# Side-chain changes in a nanobody against a MarR family regulator

The surface this nanobody covers is mostly helical, with a short loop at one edge, and it mixes aromatic side chains with polar and charged ones. It belongs to a MarR family transcriptional regulator from Rhodobacterales. All structures here are predictions, and every effect on binding is computed from them, not measured.

Target sequence: MNPAPDALGRLIFEVLRTAAALDERGAELVAPLGLTPARWQVLSTLEFLESPETVSGLARRLSLTRQSVQRVVNDLEAAGLVEMRDNPSDRRARLATPTTSGRKLAQDADALRRPWTVELAQGLNDEQLRIAVECLAKLRNRLDGARQMPPEGFQPFRDKLGET

Starting nanobody: QVQLQESGGGLVQPGGSLRLSCAASGLTSNRYDMSWYRQAPGKERELVATTYYYDGLTQYADSVKGRFTISRDNAKNTVSLQMNSLKPEDTAVYYCNLVKTNLFFFAEYWGQGTQVTVSS

Modelled complex:
């Protein structure tokens, strides 16, 4: 089944604008906690994980470059929010885990986030959200499968996303 | 690693009751949503009941409202489904589901399922 000619293009347009708006409003939300969007993203992911994780593993989970995640992890470690531990499976790929202060800060950020996302959900219903998630997940999986053969003339429009 | 184990399924007569239980292991907190799904032969898996961690709210499929009750014990990391007034159409494999999510993390886990059979 082929969608209408502009349907995918319109979806991509909305995704890009929504991502930018979420980043901007998220930055405003957590700034009183001394967090940037990038630090918030990495710290919150580590806080929700059941075990410590490598920088490469975090980058894979977040669909971010290893370089950008490494910089954020370094910042978090310097701030006392993350600690690095030896990795018994690979001495060169150390494991990141949040400190007690890091877990508290991640939880405080999530507490600010909850009412914000409740407000954003006004006028949306579960069926709309389910369909949107399924569609975006399929698209992301296709892009991951094709990443080793970029289109001719391709310029990564997200090349600098998440770097600050 | 998070693992889910269901129990309590079996054979029961129409009008009878069963209590399903799901134990979760490998968790570092209680900040997760738990649900029961079911799948009858030849049908798609459907949501039966959900309990949310942040406020303890529950949701039920229309077909089970008033008959089924989902409950949660955070100290034991278990969720239960009390099923009363069972009907033949409740016959299915029942699956436990656990979701951990915030804006930046999503993980979903499924149990292996437990058979519930309602027949005279």
């Amino acid at each position: 089944m082929n969608p209408a000619p502009d349907a995918l293009g319109r979806l991509i347009f909305e995704v890009l604008r929504t991502a930018a708006a979420l980043d901007e409003r998220g930055a405003e939300l957590v700034a009183p906690l001394g967090l940037t969007p990038a630090r918030w993203q990495v710290l919150s992911t580590l806080e929700f994980l059941e075990s410590p994780e490598t920088v490469s593993g975090l980058a894979r989970r977040l669909s971010l470059t290893r370089q950008s995640v490494q910089r954020v992890v370094n910042d978090l470690e310097a701030a006392g929010l993350v600690e690095m531990r030896d990795n018994p499976s690979d001495r060169r790929a150390r494991l990141a885990t949040p400190t007690t202060s890091g877990r508290k800060l991640a939880q405080d950020a999530d507490a600010l986030r909850r009412p914000w996302t409740v407000e954003l959900a006004q006028g949306l219903n579960d069926e709309q959200l389910r369909i949107a998630v399924e569609c975006l997940a399929k698209l992301r999986n296709r892009l991951d499968g094709a990443r080793q053969m970029p289109p001719e003339g391709f310029q990564p429009f997200r090349d600098k996303l998440g770097e600050t | 690693q998070v693992q889910l184990q269901e129990s309590g399924g079996g054979l029961v007569q129409p009008g009878g009751s069963l209590r399903l239980s799901c134990a979760a292991s490998g968790l570092t907190s209680n900040r997760y949503d738990m649900s029961w799904y079911r799948q009858a032969p030849g049908k798609e898996r459907e949501l039966v009941a959900t309990t949310y961690y942040y406020d303890g709210l529950t949701q039920y499929a229309d077909s089970v409202k008033g008959r089924f009750t989902i409950s949660r014990d955070n100290a034991k990391n278990t969720v239960s489904l009390q099923m009363n007034s069972l009907k033949p159409e409740d016959t299915a494999v029942y699956y436990c589901n656990l979701v951990k999510t915030n804006l930046f993390f999503f993980a979903e886990y499924w149990g292996q399922g437990t058979q519930v059979t309602v027949s005279s």

Residues are numbered sequentially along each chain, not by an antibody scheme. In the starting model, the binder's CDR3 lies across target W40, Q41, T45, F48, L49 and R113. Binder T28 and K100 hold target E50 through hydrogen bonds and a salt bridge, and binder R31 pairs with target E47. Each mutant is made from the best design so far and compared with it.

## N102A

Binder N102, in CDR3, rests against target F48. Trimming it to alanine is expected to reduce affinity sharply. The mutant has no reliable binding pose, so its contacts cannot be read. The asparagine's size or polar amide may help seat the loop, and it stays.

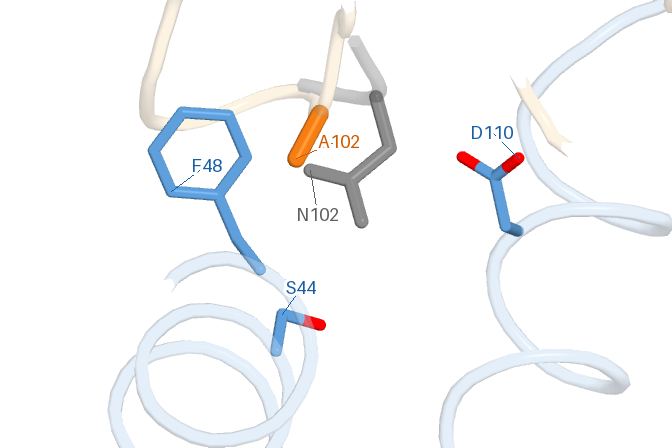
N102A near target S44, F48 and D110, with the old side chain in gray, the new one in orange and target residues in blue. In every panel, a dashed line is a polar contact in that particular model; the text follows the consensus of the predictions, so the two can differ.

## F104H

Binder F104 lies against target W40 and Q41. With histidine here, predicted affinity rises. The new ring keeps both contacts and adds a hydrogen bond to target S44, while a backbone hydrogen bond forms to T45. Histidine probably suits this partly polar spot because it is flat like phenylalanine but also carries nitrogens that can hydrogen bond. F104H is carried forward.

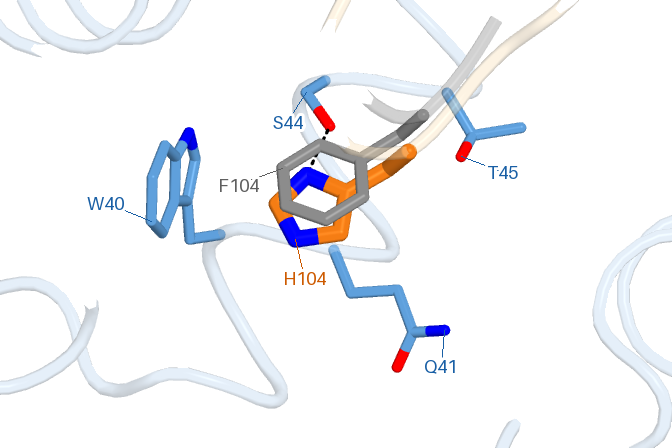
F104H with target W40, Q41, S44 and T45.

## F106K

Binder F106, also in CDR3, makes no lasting contact with the target. Lysine in its place causes a steep fall in predicted affinity, and no convincing pose emerges. The contacts do not explain this, though a flexible, positively charged side chain might disturb the loop. The change is dropped.

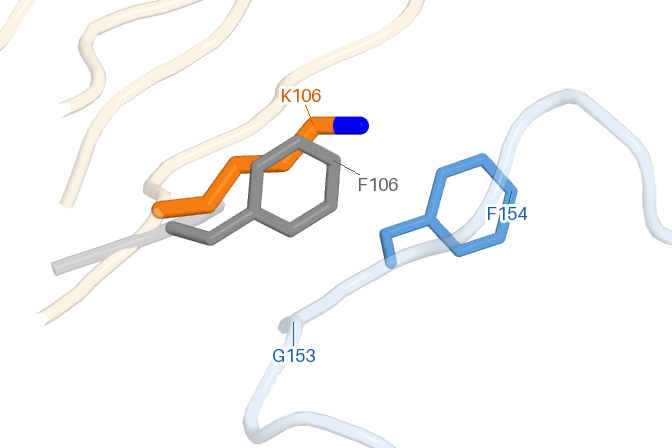
F106K beside target G153 and F154.

## R31S

In the best design so far, binder R31 in CDR1 forms salt bridges with target E47 and D110 and leans on F48, although it also sits near the like-charged R114. Serine is expected to reduce affinity. It only grazes target F48, D110 and R114. Elsewhere, binder L103 gains contact with target W116 and binder V2 loses E50. The two salt bridges seem to be worth more than any relief from repulsion, so arginine stays.

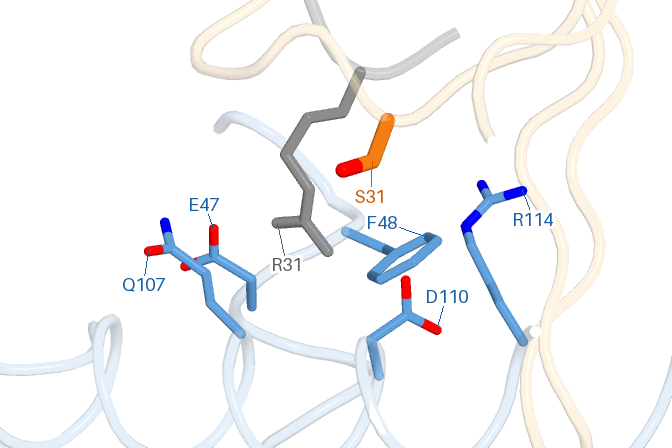
R31S among target E47, F48, Q107, D110 and R114.

## F105V

Binder F105 sits against target T45, F48 and L49. Predicted affinity falls with valine. The nanobody shifts, and V105 touches target T45, F48 and F157 but not L49. Binder A107 picks up target F48, while binder V2 loses E50, binder R31 loses F48 and binder H104 loses its backbone bond to T45. Valine may give up the ring's packing without offering a polar interaction in return. It is not kept.

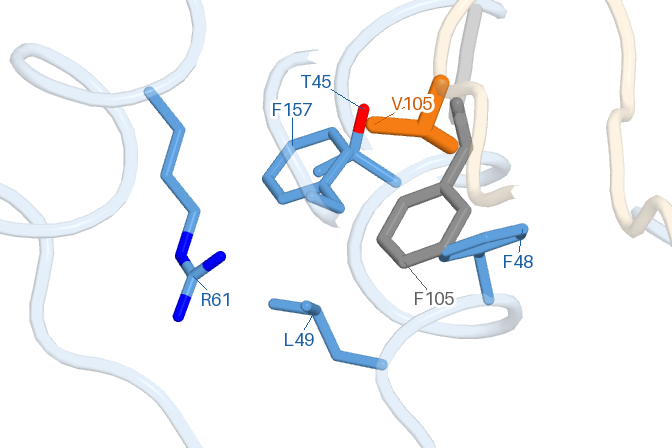
F105V with target T45, F48, L49, R61 and F157.

## F106H

This mutant puts histidine in place of binder F106, which has no stable partner on the target. Predicted affinity is essentially unchanged. The pose moves, but H106 finds no regular contact either. Together with the lysine result, this suggests that the position accepts a largely uncharged ring more readily than a charged chain. Phenylalanine remains.

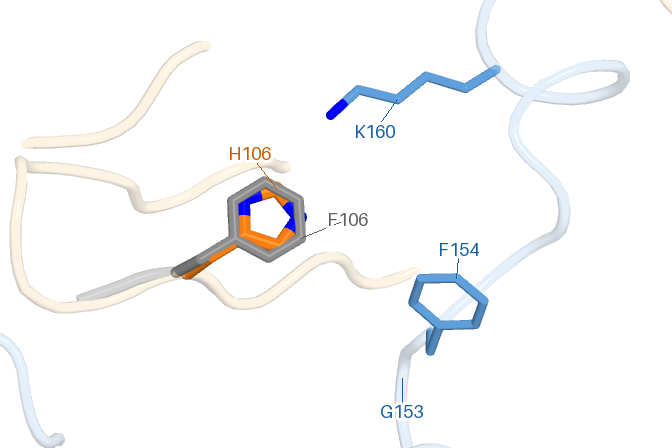
F106H near target G153, F154 and K160.

## E108R

Binder E108, late in CDR3, has no persistent contact with the target. Reversing its charge with arginine is expected to reduce affinity greatly, and the model cannot place the mutant with confidence. No lost contact accounts for this. As with F106K, added positive charge might upset the loop or its approach to the target. Glutamate is retained.

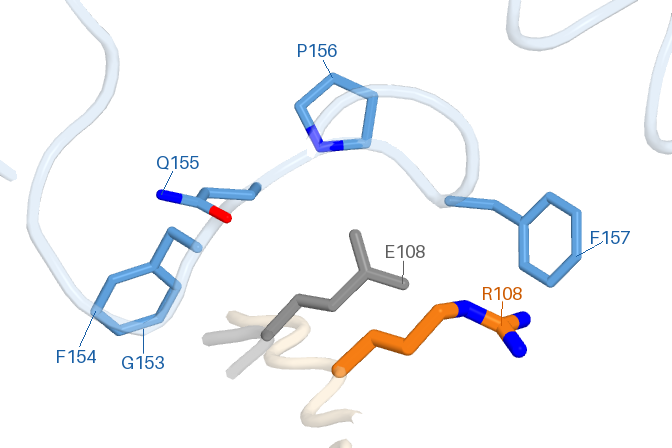
E108R alongside target G153, F154, Q155, P156 and F157.

## F105N

Here asparagine replaces binder F105, the ring lying on target T45, F48 and L49. The change is expected to enhance affinity. N105 still touches T45 and F48, and it forms hydrogen bonds to target T45 and R61. The pose shifts, bringing binder R31 against target Q107 and binder A107 against F48. Binder V2 and T28 lose their packing on target E50, and R31 no longer leans on F48.

Valine and asparagine are both smaller than phenylalanine, so size alone does not explain the gain. More likely, the amide engages polar groups that neither hydrophobic residue can satisfy. F105N joins F104H in the best design so far.

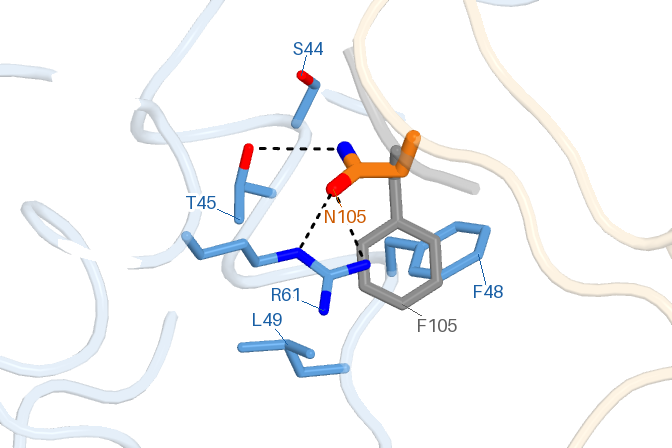
F105N with target S44, T45, F48, L49 and R61.

## N102G

In the current pose, binder N102 makes a hydrogen bond to the backbone of target S44. Removing the side chain lowers predicted affinity. G102 merely brushes target F48, D110 and R113, and the bond to S44 is gone. Neither glycine nor alanine can stand in for the amide, which may explain both losses. Asparagine stays.

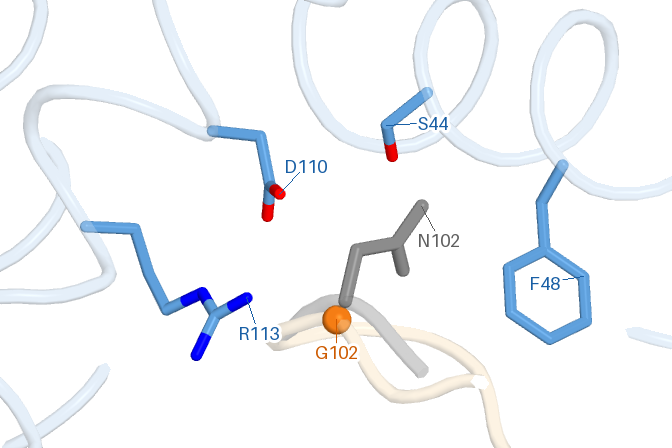
N102G near target S44, F48, D110 and R113.

## N105P

Binder N105 hydrogen bonds to target T45 and R61 and touches T45 and F48. Predicted affinity falls heavily with proline, and the mutant has no dependable pose. Proline lacks both the side-chain amide and a backbone NH, and it restricts the backbone, so it could cost the loop its shape as well as these bonds. The change is set aside.

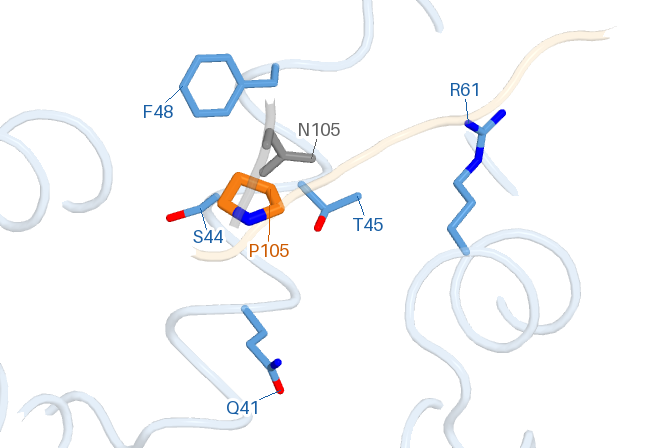
N105P with target Q41, S44, T45, F48 and R61.

## L103F

Binder L103 nestles against target W40, R113 and W116. When it becomes phenylalanine, predicted affinity rises. F103 keeps all three partners and also reaches target L22 and T117. The larger, flat ring appears to fill more of a mostly hydrophobic pocket, where tryptophans and an arginine make good neighbors for an aromatic group. L103F is carried forward with F104H and F105N.

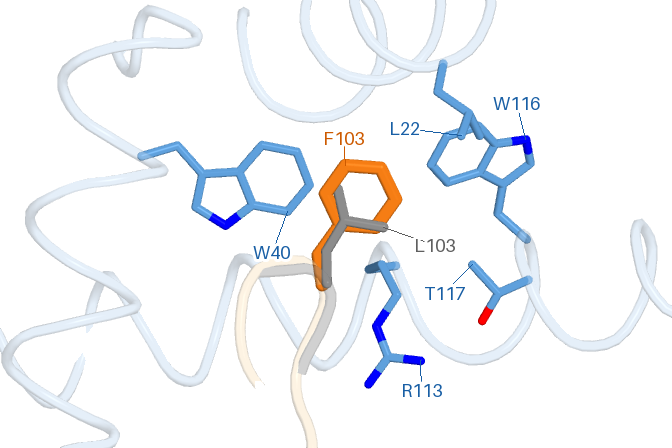
L103F among target L22, W40, R113, W116 and T117.

## Y54F

Binder Y54, in CDR2, lies against target R114. Taking off its hydroxyl leaves predicted affinity about level. F54 meets R114 just as tyrosine does, which suggests that the ring makes the contact and the hydroxyl adds little. The best design so far keeps tyrosine.

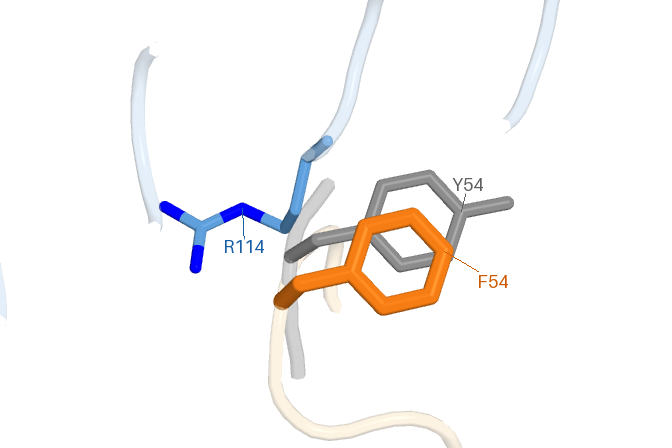
Y54F next to target R114.

## L27M

Binder L27, in CDR1, only skims target E50. Methionine makes no appreciable difference to predicted affinity. Its contact with E50 is equally faint, as might be expected when one hydrophobic chain replaces another at the rim of an interface. Leucine remains.

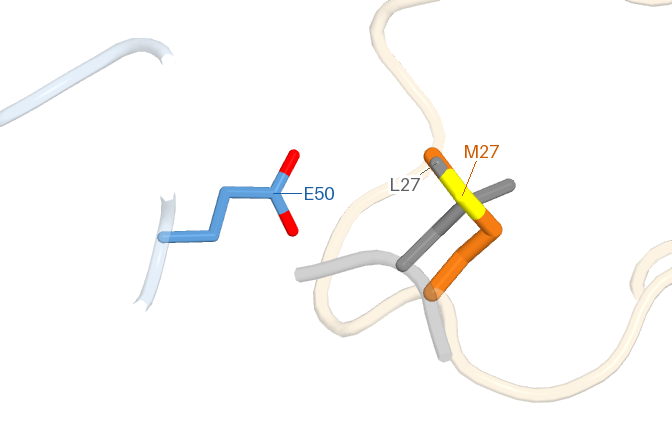
L27M next to target E50.

## N102Y

Tyrosine now replaces binder N102 and its hydrogen bond to the backbone of target S44. A large drop in predicted affinity follows. The pose shifts, with Y102 pressing against target S44, E47, F48, A106 and D110 and hydrogen bonding to the backbones of target A106 and Q107. The extra contacts do not make a better interface, perhaps because fitting the bulky ring displaces the nanobody and sacrifices the S44 bond. Asparagine, favored over both smaller and larger replacements, stays.

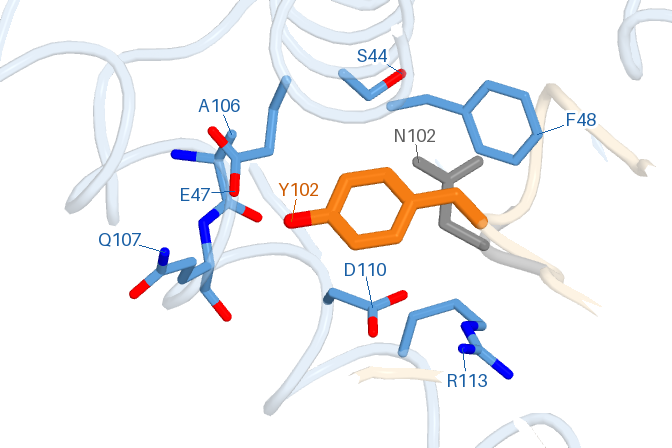
N102Y with target S44, E47, F48, A106, Q107, D110 and R113.

## F103I

Binder F103 contacts target L22, W40, R113, W116 and T117. Isoleucine is expected to reduce affinity. The nanobody moves, and I103 retains only W40 and R113. Like leucine, it reaches less of the pocket than phenylalanine does, so hydrophobicity without the ring's size and shape seems insufficient. The change is not adopted.

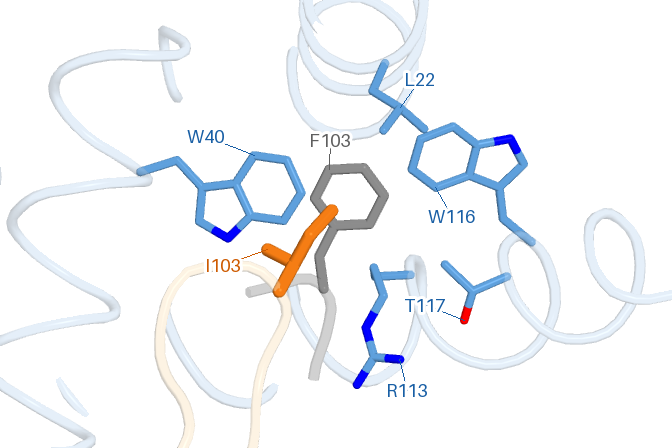
F103I among target L22, W40, R113, W116 and T117.

## H104L

Binder H104 rests on target W40 and Q41 and hydrogen bonds to S44. With leucine, predicted affinity falls sharply. L104 still touches W40 and Q41 but has no bond to S44. Histidine is thus favored over both nonpolar residues seen here, probably because it combines a flat ring with hydrogen bonding. It stays.

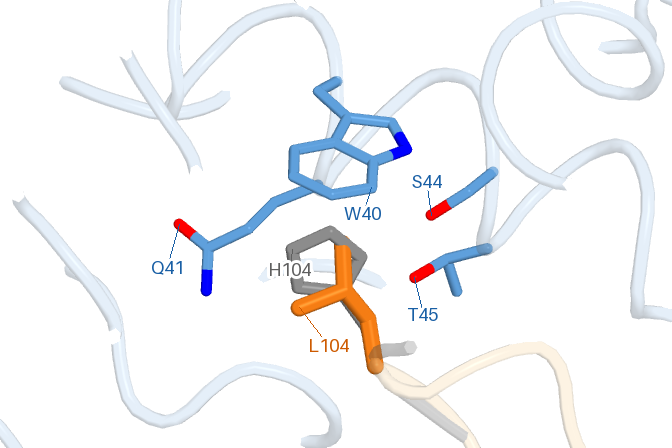
H104L with target W40, Q41, S44 and T45.

## L103F+F104H+F105N

The best design overall carries these three adjacent CDR3 changes, each of which raises predicted affinity at its own step. Together they are expected to enhance affinity greatly over the starting nanobody, although confidence in the modelled interface is only moderate.

Final nanobody: QVQLQESGGGLVQPGGSLRLSCAASGLTSNRYDMSWYRQAPGKERELVATTYYYDGLTQYADSVKGRFTISRDNAKNTVSLQMNSLKPEDTAVYYCNLVKTNFHNFAEYWGQGTQVTVSS

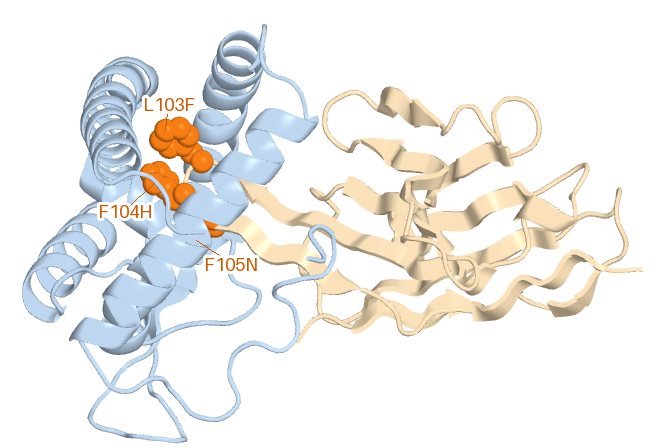
The whole final complex, with the target in pale blue, the binder in pale orange and the side chains that differ from the start as orange spheres.

## What this target wants from a binder

The predictions favor an interface carried by binder positions 102 to 105, with one large hydrophobic group among polar neighbors. Position 103 does best with phenylalanine, filling the pocket formed by target L22, W40, R113, W116 and T117. Position 104 favors histidine, which lies on target W40 and Q41 while bonding to S44. Asparagine is preferred at 102, for the backbone of target S44, and at 105, for target T45 and R61.

Around this core, the predictions favor keeping binder R31 paired with target E47 and D110. Binder T28 and K100 hold target E50 in both the starting and final models, though neither is varied here. Binder positions 27, 54 and 106 tolerate methionine, phenylalanine and histidine, respectively, without predicted gain.

The models argue against shrinking or greatly enlarging binder residue 102, using leucine or isoleucine at 103, placing nonpolar side chains at 104 or 105, and introducing positive charge at 106 or 108. Those two positions have no steady target contact, yet changing them can cost a great deal of predicted affinity.